The target is a STAS domain-containing protein from Nocardia.

Target sequence: MSTVSLAHSHIANEMPGRRSRCTPNGNGRRTAGTGSTDCLIIAVTGELDMNGLPAFRTALSVAVDAAPPTVIVDLRHTRFLSVRNAVVLLDAVQRATRRGVGILVPNAPPAVERVLDVTGVRTLVHREPDPSSS

Starting nanobody binder, numbered sequentially along the chain: DVQLVESGGGLVQPGGSLRLSCAASESISSIFFMAWYRQGPGEQRELVAVILSNGRTGYADSVKGRFTISRDNAKNMVYLLMSNLRPEDTAVYYCNRGNEGPWGQGTQVTVSS

Computed backbone of the complex, before any changes:
């Protein structure tokens, strides 16, 4: 069983030498101020199998159509990713590239990473460095 | 928190049209995106359409070309114009600020011949 959700993340401009990135957080509310970067997050928890495929495909399609600067596909809490869902992600990444939409996929659990590797998704998406690198 | 109330549902024949409304209790211009979802009998709730604060829109493949999401910031309203309705569009429709609760009561759309 899996949950596929759509969320908003926001990056504020910071002092020189600091990094800003889109992170999963928020209630879809824009922050006051300027220099912010907004992105849509598709977050998946649990086991993304054939039962979750329609929801995952739909979330990807909707997000890419809306064409925010960045879409984050957050699989960090995904315990299982079927090959068919990874192919759906691959197709969405290719469509996003043609539309100028950046796809960021943070490092995911090893089992999920293996599926992303064998399907070729890993080479086509932006990655967030592992914070622990341990 | 923003309160969201759905309305405009009803019984319609296949091929018909219906416009759903989502009334917000505060300015929607401060909300990055608004979305419509639907839940059919015995099914999981599914995303239908999104509209961003800058007016850009995205649609599920099953409704693309038939449904139009729009917004009216002056009235704090979000709309879903549904055209060429099919029996598989039968569902309770909800608006939300992403997949965040609480969900409203929704508005029932029934498409039957």
């Amino acid at each position: 069983m899996s949950t596929v959700s759509l969320a908003h993340s926001h990056i504020a401009n910071e002092m020189p030498g600091r990094r800003s990135r889109c992170t999963p957080n928020g209630n879809g509310r824009r922050t006051a101020g300027t220099g912010s970067t907004d992105c849509l997050i598709i977050a998946v928890t649990g086991e993304l199998d054939m039962n979750g495929l329609p929801a995952f495909r739909t979330a990807l399609s909707v997000a890419v159509d809306a064409a925010p600067p960045t879409v984050i596909v957050d699989l960090r809490h995904t315990r299982f990713l079927s090959v068919r869902n990874a192919v759906v992600l691959l197709d969405a990444v290719q469509r996003a590239t043609r539309r100028g939409v950046g796809i960021l996929v943070p490092n995911a659990p090893p089992a999920v990473e293996r599926v992303l590797d064998v399907t070729g998704v890993r080479t086509l998406v932006h990655r967030e460095p592992d914070p622990s690198s341990s | 928190d923003v309160q969201l109330v759905e309305s405009g549902g009803g019984l319609v024949q296949p091929g018909g049209s219906l416009r759903l409304s989502c009334a917000a209790s505060e300015s929607i211009s401060s909300i990055f995106f608004m979305a419509w979802y639907r839940q059919g009998p015995g099914e999981q709730r599914e995303l239908v359409a999104v509209i961003l604060s800058n007016g850009r829109t995205g649609y599920a493949d099953s409704v693309k070309g038939r449904f139009t999401i729009s917004r009216d910031n002056a009235k704090n309203m979000v709309y879903l114009l549904m055209s060429n309705l099919r029996p598989e569009d039968t569902a309770v429709y909800y608006c939300n600020r992403g997949n965040e609760g609480p969900w409203g009561q929704g508005t029932q759309v029934t498409v039957s011949s």

All structures and binding outcomes here are computed predictions, not measurements.

The binder's Phe33, in CDR1, rests against the target's strand residues Leu6, Ala7, His8 and Leu40. Should phenylalanine 33 to alanine be avoided?

Result: Yes, predicted binding drops. No reliable pose emerges, probably because a methyl group cannot cover the surface the ring did. The starting design remains the template, the best design so far.

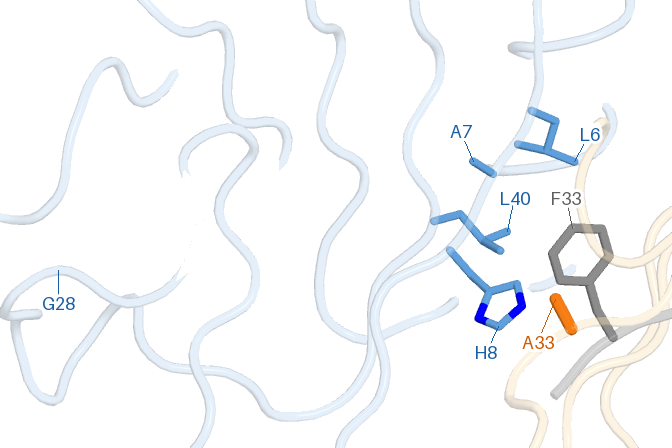
Phenylalanine 33 to alanine near target Leu6, Ala7, His8 and Leu40, with the old side chain gray, the new one orange and target residues blue. These views use one predicted model apiece and draw its polar contacts as dashes; a bond that most other predictions lack is treated as absent in the text.

Gly58, in the binder's CDR2, grazes the target's helix at Val62, Asp65 and Ala66. How does glycine 58 to threonine affect complex formation?

Result: Complex formation is predicted to be strongly disfavoured. The mutant has no convincing placement, suggesting that a branched side chain does not fit so near the helix.

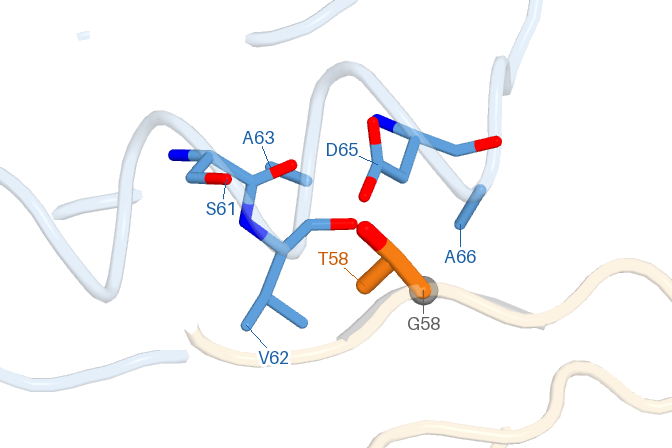
Glycine 58 to threonine, overlaid on the earlier pose, with target Val62, Asp65 and Ala66.

The binder's Ile31, in CDR1, only brushes target Gly28. Does isoleucine 31 to valine help or harm binding?

Result: It helps predicted binding, and this mutant becomes the template. Val31 makes no lasting target contact. Elsewhere, binder Leu52 meets target Leu40 and binder Tyr59 gains a backbone hydrogen bond to target Asp65, while binder Arg56 stops packing against target Ala66. The shorter side chain may act indirectly, letting the binder settle differently.

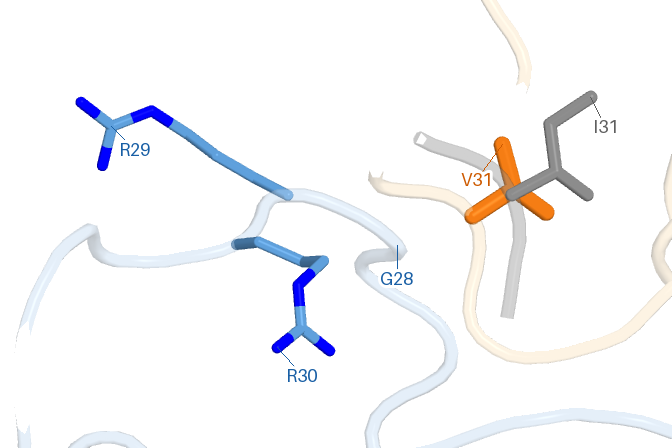
Isoleucine 31 to valine, with target Gly28, Arg29 and Arg30.

With Val31 in place, binder Phe33 still covers target Leu6, Ala7, His8 and Leu40. Should phenylalanine 33 to alanine be avoided in this template?

Result: Yes, modelled binding falls sharply. Ala33 reaches only target His8, the binder shifts, and its Tyr59 loses the bond to target Asp65. The ring appears to position the wider interface.

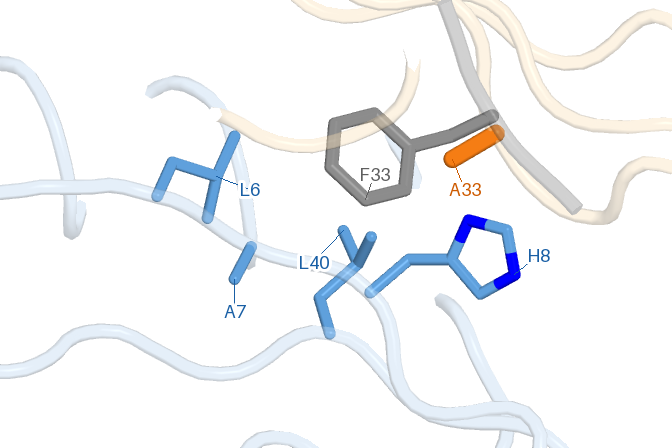
Phenylalanine 33 to alanine, with target Leu6, Ala7, His8 and Leu40.

The binder's neighbouring Phe32 lies against target His8, Asp38 and Leu40. What does phenylalanine 32 to asparagine do to complex formation?

Result: The complex is predicted to be much less favourable. No dependable pose is found; a small polar amide is probably a poor replacement for a broad ring on these strands.

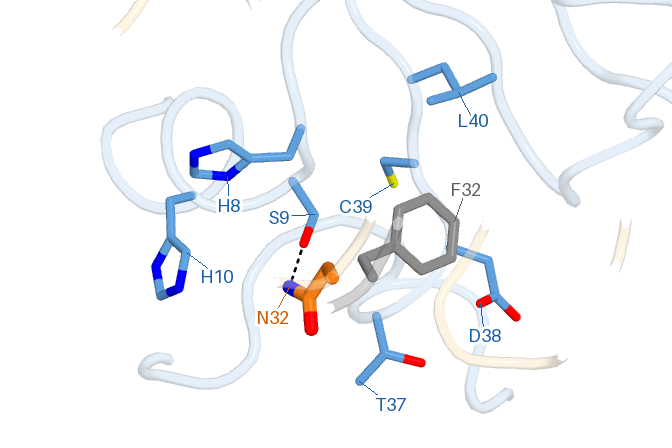
Phenylalanine 32 to asparagine, with target His8, Asp38 and Leu40.

Leu52, in the binder's CDR2, nestles among target Leu40, Ala66 and Pro68. Does leucine 52 to phenylalanine help or harm?

Result: It harms predicted binding greatly. The mutant cannot be placed with confidence. Although still hydrophobic, the rigid ring may be too bulky for this niche.

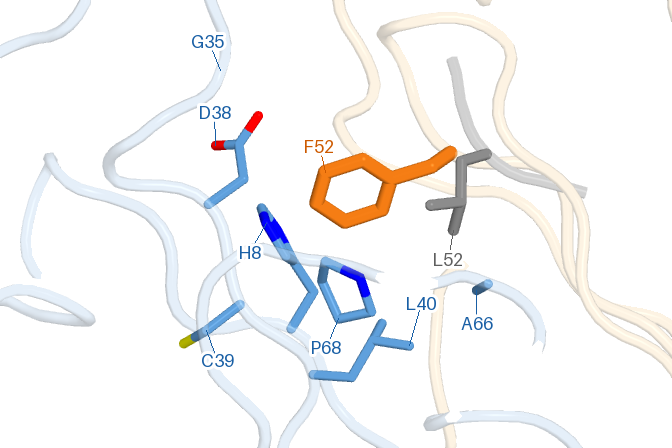
Leucine 52 to phenylalanine, with target Leu40, Ala66 and Pro68.

Should phenylalanine 33 to valine be avoided, where the binder meets target Leu6, Ala7, His8 and Leu40?

Result: Yes, binding is expected to be far weaker. No clear pose results, which suggests that hydrophobicity is insufficient without the ring's reach and flat face.

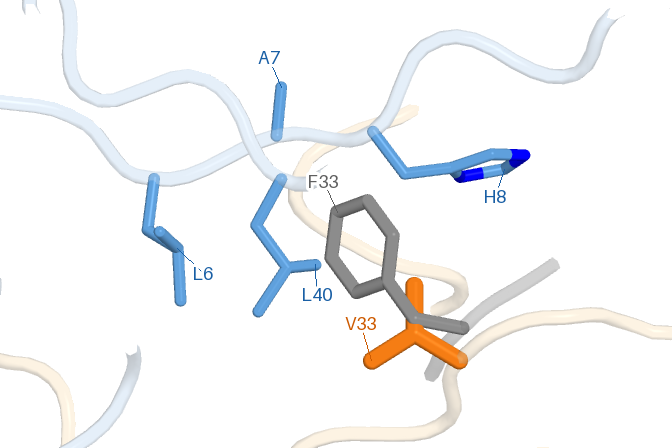
Phenylalanine 33 to valine, with target Leu6, Ala7, His8 and Leu40.

The binder's Thr57, in CDR2, has only glancing contact with target Asp65 and Ala66. How does threonine 57 to alanine affect complex formation?

Result: Complex formation is predicted to be favoured, and Ala57 joins Val31 in the template. Alanine skims the same target residues, so the contacts do not explain the gain.

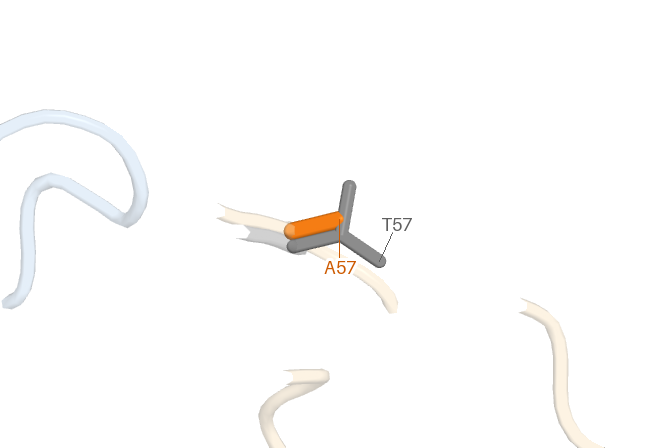
Threonine 57 to alanine, with no target residue near enough to draw.

Glu100, in the binder's CDR3, has no consistent partner on the target. Does glutamate 100 to lysine help or harm?

Result: Neither, really: predicted binding is about the same, and the template keeps Glu100. Lysine also finds no regular partner, which may be why reversing the charge matters little.

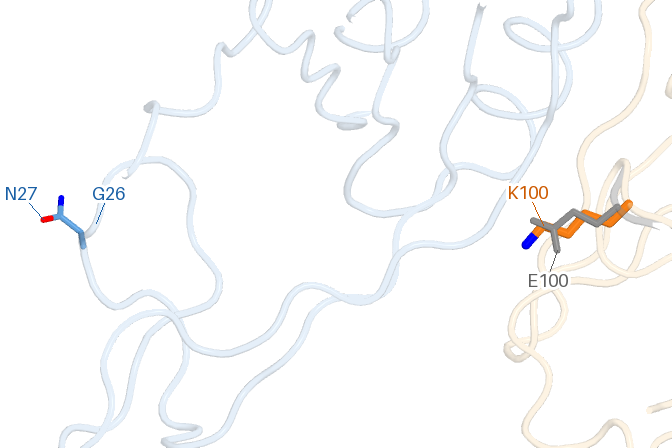
Glutamate 100 to lysine, with target Gly26 and Asn27.

Binder Phe33 spans target Leu6, Ala7, His8 and Leu40. Is phenylalanine 33 to leucine a substitution to avoid?

Result: Yes, computed binding drops steeply. Leu33 retains target His8 and Leu40 but misses Leu6 and Ala7, and binder Tyr59 loses its bond to target Asp65. Even a sizeable aliphatic side chain seems unable to cover the patch.

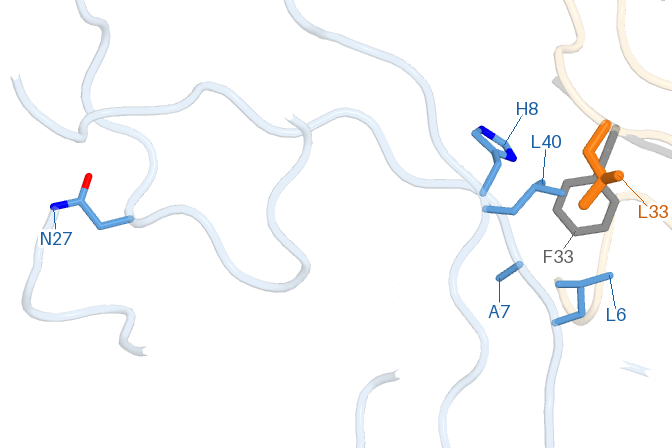
Phenylalanine 33 to leucine, with target Leu6, Ala7, His8 and Leu40.

The binder's Tyr59, in CDR2, hydrogen-bonds through its backbone to target Asp65. What does tyrosine 59 to arginine mean for complex formation?

Result: Complex formation is predicted to be disfavoured. Arg59 keeps the same backbone bond, leaving the loss unexplained by the contacts.

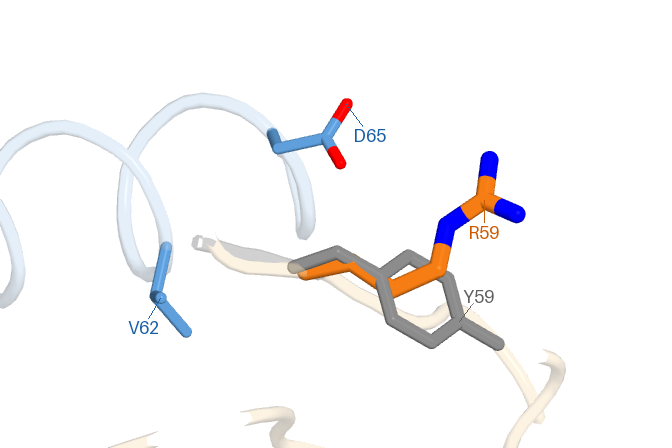
Tyrosine 59 to arginine, with target Val62 and Asp65.

Gly98, in the binder's CDR3, lightly touches target Leu6. Does glycine 98 to leucine help or harm?

Result: It harms modelled binding severely. Leu98 lies against target Leu6, Ala7 and His8, while binder Phe33 loses Leu6 and Ala7, and binder Phe32 trades target Leu40 for His10. The leucine apparently competes for the surface that Phe33 occupied.

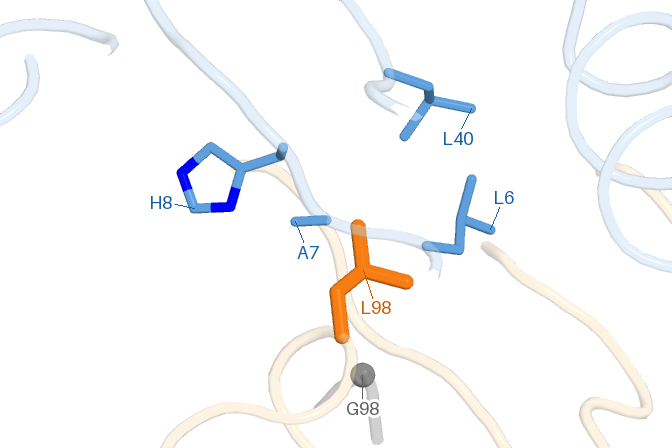
Glycine 98 to leucine, with target Leu6, Ala7, His8 and Leu40.

Binder Phe32 sits on target His8, Asp38 and Leu40. Should phenylalanine 32 to leucine be avoided?

Result: Yes, a large loss of binding is predicted. The binder moves, and Leu32 meets target Asn13, Glu14 and Thr37 instead. Binder Phe33 and Leu47 leave target Leu6, and binder Asn99 leaves target Ser5. Together with the asparagine mutant, this points to a need for the ring's shape.

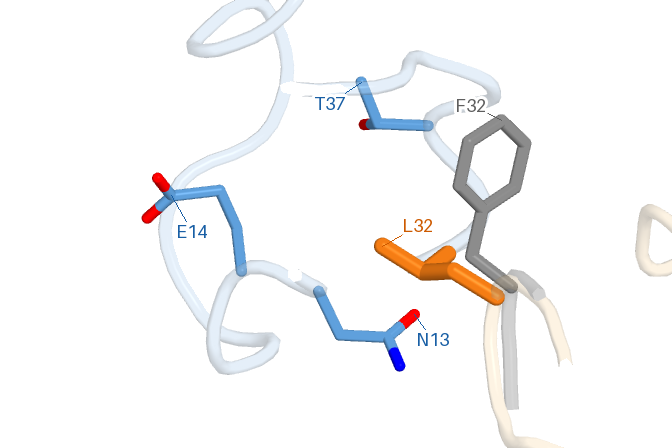
Phenylalanine 32 to leucine, with the old binder overlaid on the new pose beside target Asn13, Glu14 and Thr37.

Binder Gly58 just reaches target Val62, Asp65 and Ala66. How does glycine 58 to methionine affect complex formation?

Result: Complex formation is predicted to be heavily disfavoured. No trustworthy pose appears, so even a flexible side chain probably lacks room here.

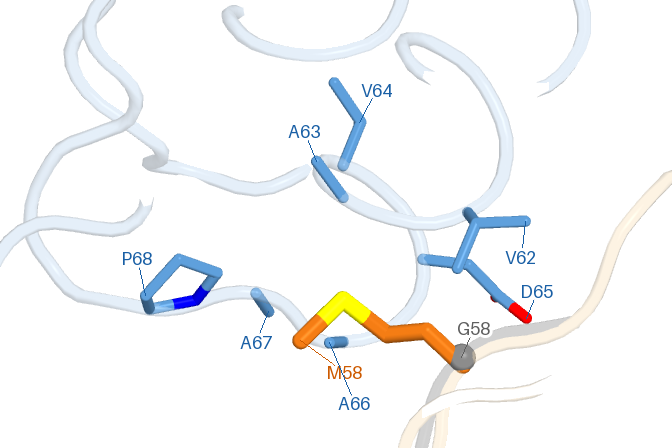
Glycine 58 to methionine, overlaid on the earlier pose, with target Val62, Asp65 and Ala66.

At that same light contact with target Val62, Asp65 and Ala66, does changing the binder's glycine 58 to serine help or harm?

Result: It harms predicted binding greatly. Ser58 presses against those residues and hydrogen-bonds to the Val62 backbone, but the bonds from binder Tyr59 to target Asp65 and from binder Asp61 to target Ser61 disappear. Even a small side chain may wedge this stretch away from the helix.

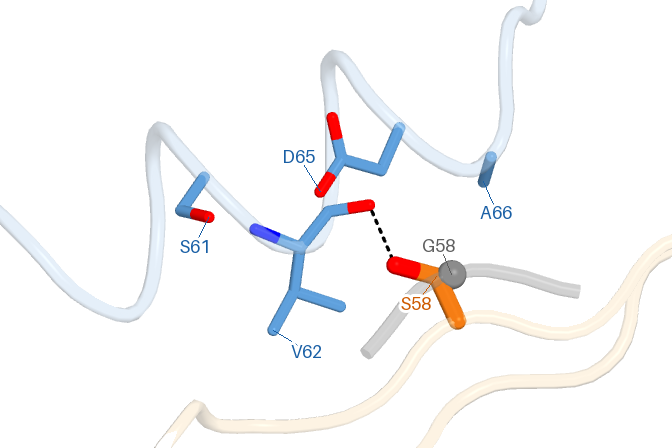
Glycine 58 to serine, with target Ser61, Val62, Asp65 and Ala66.

In the current template, the binder's CDR1 residue Ser30 makes no persistent target contact. Should serine 30 to alanine be avoided?

Result: Not necessarily; it is predicted to be about neutral, and the template keeps Ser30. Ala30 touches target Arg29, and binder Arg97 gains hydrogen bonding to target Asn27, but these contacts outside the main site seem to add little.

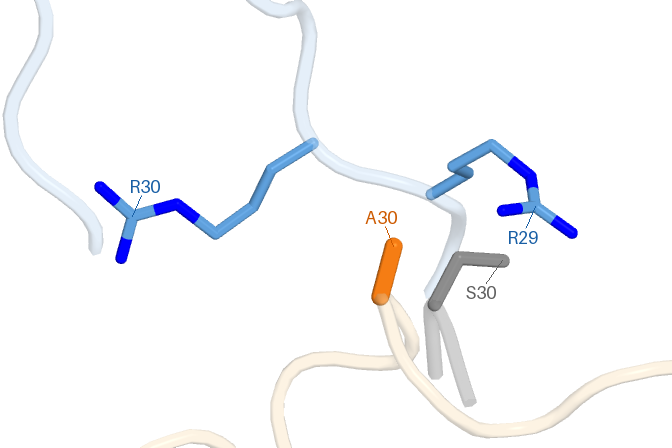
Serine 30 to alanine, with target Arg29 and Arg30.

The ring of binder Phe33 contacts target Leu6, Ala7, His8 and Leu40. What does phenylalanine 33 to tyrosine do to complex formation?

Result: The complex is predicted to be far less favourable. Tyr33 keeps the packing and adds a hydrogen bond to the backbone of target Leu6, so the contacts do not account for the drop. One possibility is that removing water from the hydroxyl costs more than the bond repays.

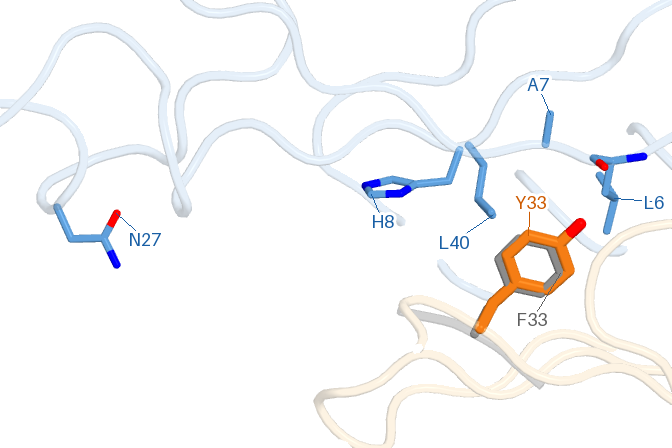
Phenylalanine 33 to tyrosine, with target Leu6, Ala7, His8 and Leu40.

The best design overall carries isoleucine 31 to valine and threonine 57 to alanine. It is predicted to bind far better than the starting design, with moderate confidence in its modelled interface.

Final sequence: DVQLVESGGGLVQPGGSLRLSCAASESISSVFFMAWYRQGPGEQRELVAVILSNGRAGYADSVKGRFTISRDNAKNMVYLLMSNLRPEDTAVYYCNRGNEGPWGQGTQVTVSS

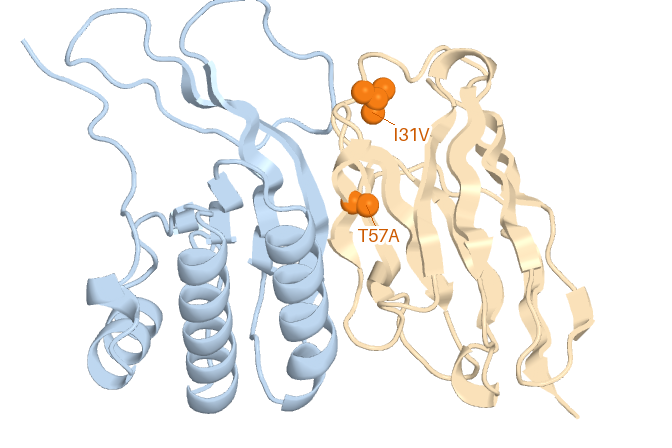
The whole final complex, with the target pale blue, the binder pale orange and side chains that differ from the start as orange spheres.

The predictions favour a binder with phenylalanine at both 32 and 33, covering the target's strands around Leu6, His8 and Leu40. Beside the target's helix, they favour leucine over phenylalanine at binder position 52, and glycine at 58, next to the backbone bond from binder Tyr59 to target Asp65. Tyrosine fares better than arginine at 59.

Other modelled contacts are untested by substitution. Binder Leu47 and Val50 lie against target Val62, and binder Asn99 against target Ser5. Binder Asp61 hydrogen-bonds to target Ser61, and binder Lys64 forms a salt bridge with target Asp65. Binder Arg56 bonds to the backbone of target Ala66, though it sits near the like charge of target Arg99.

The predicted gains come from smaller side chains at the binder's margins, Val31 and Ala57. The changes to avoid are replacing either phenylalanine, enlarging Leu52, adding a side chain at 58 and putting bulk at 98, even when the substitution creates new contacts.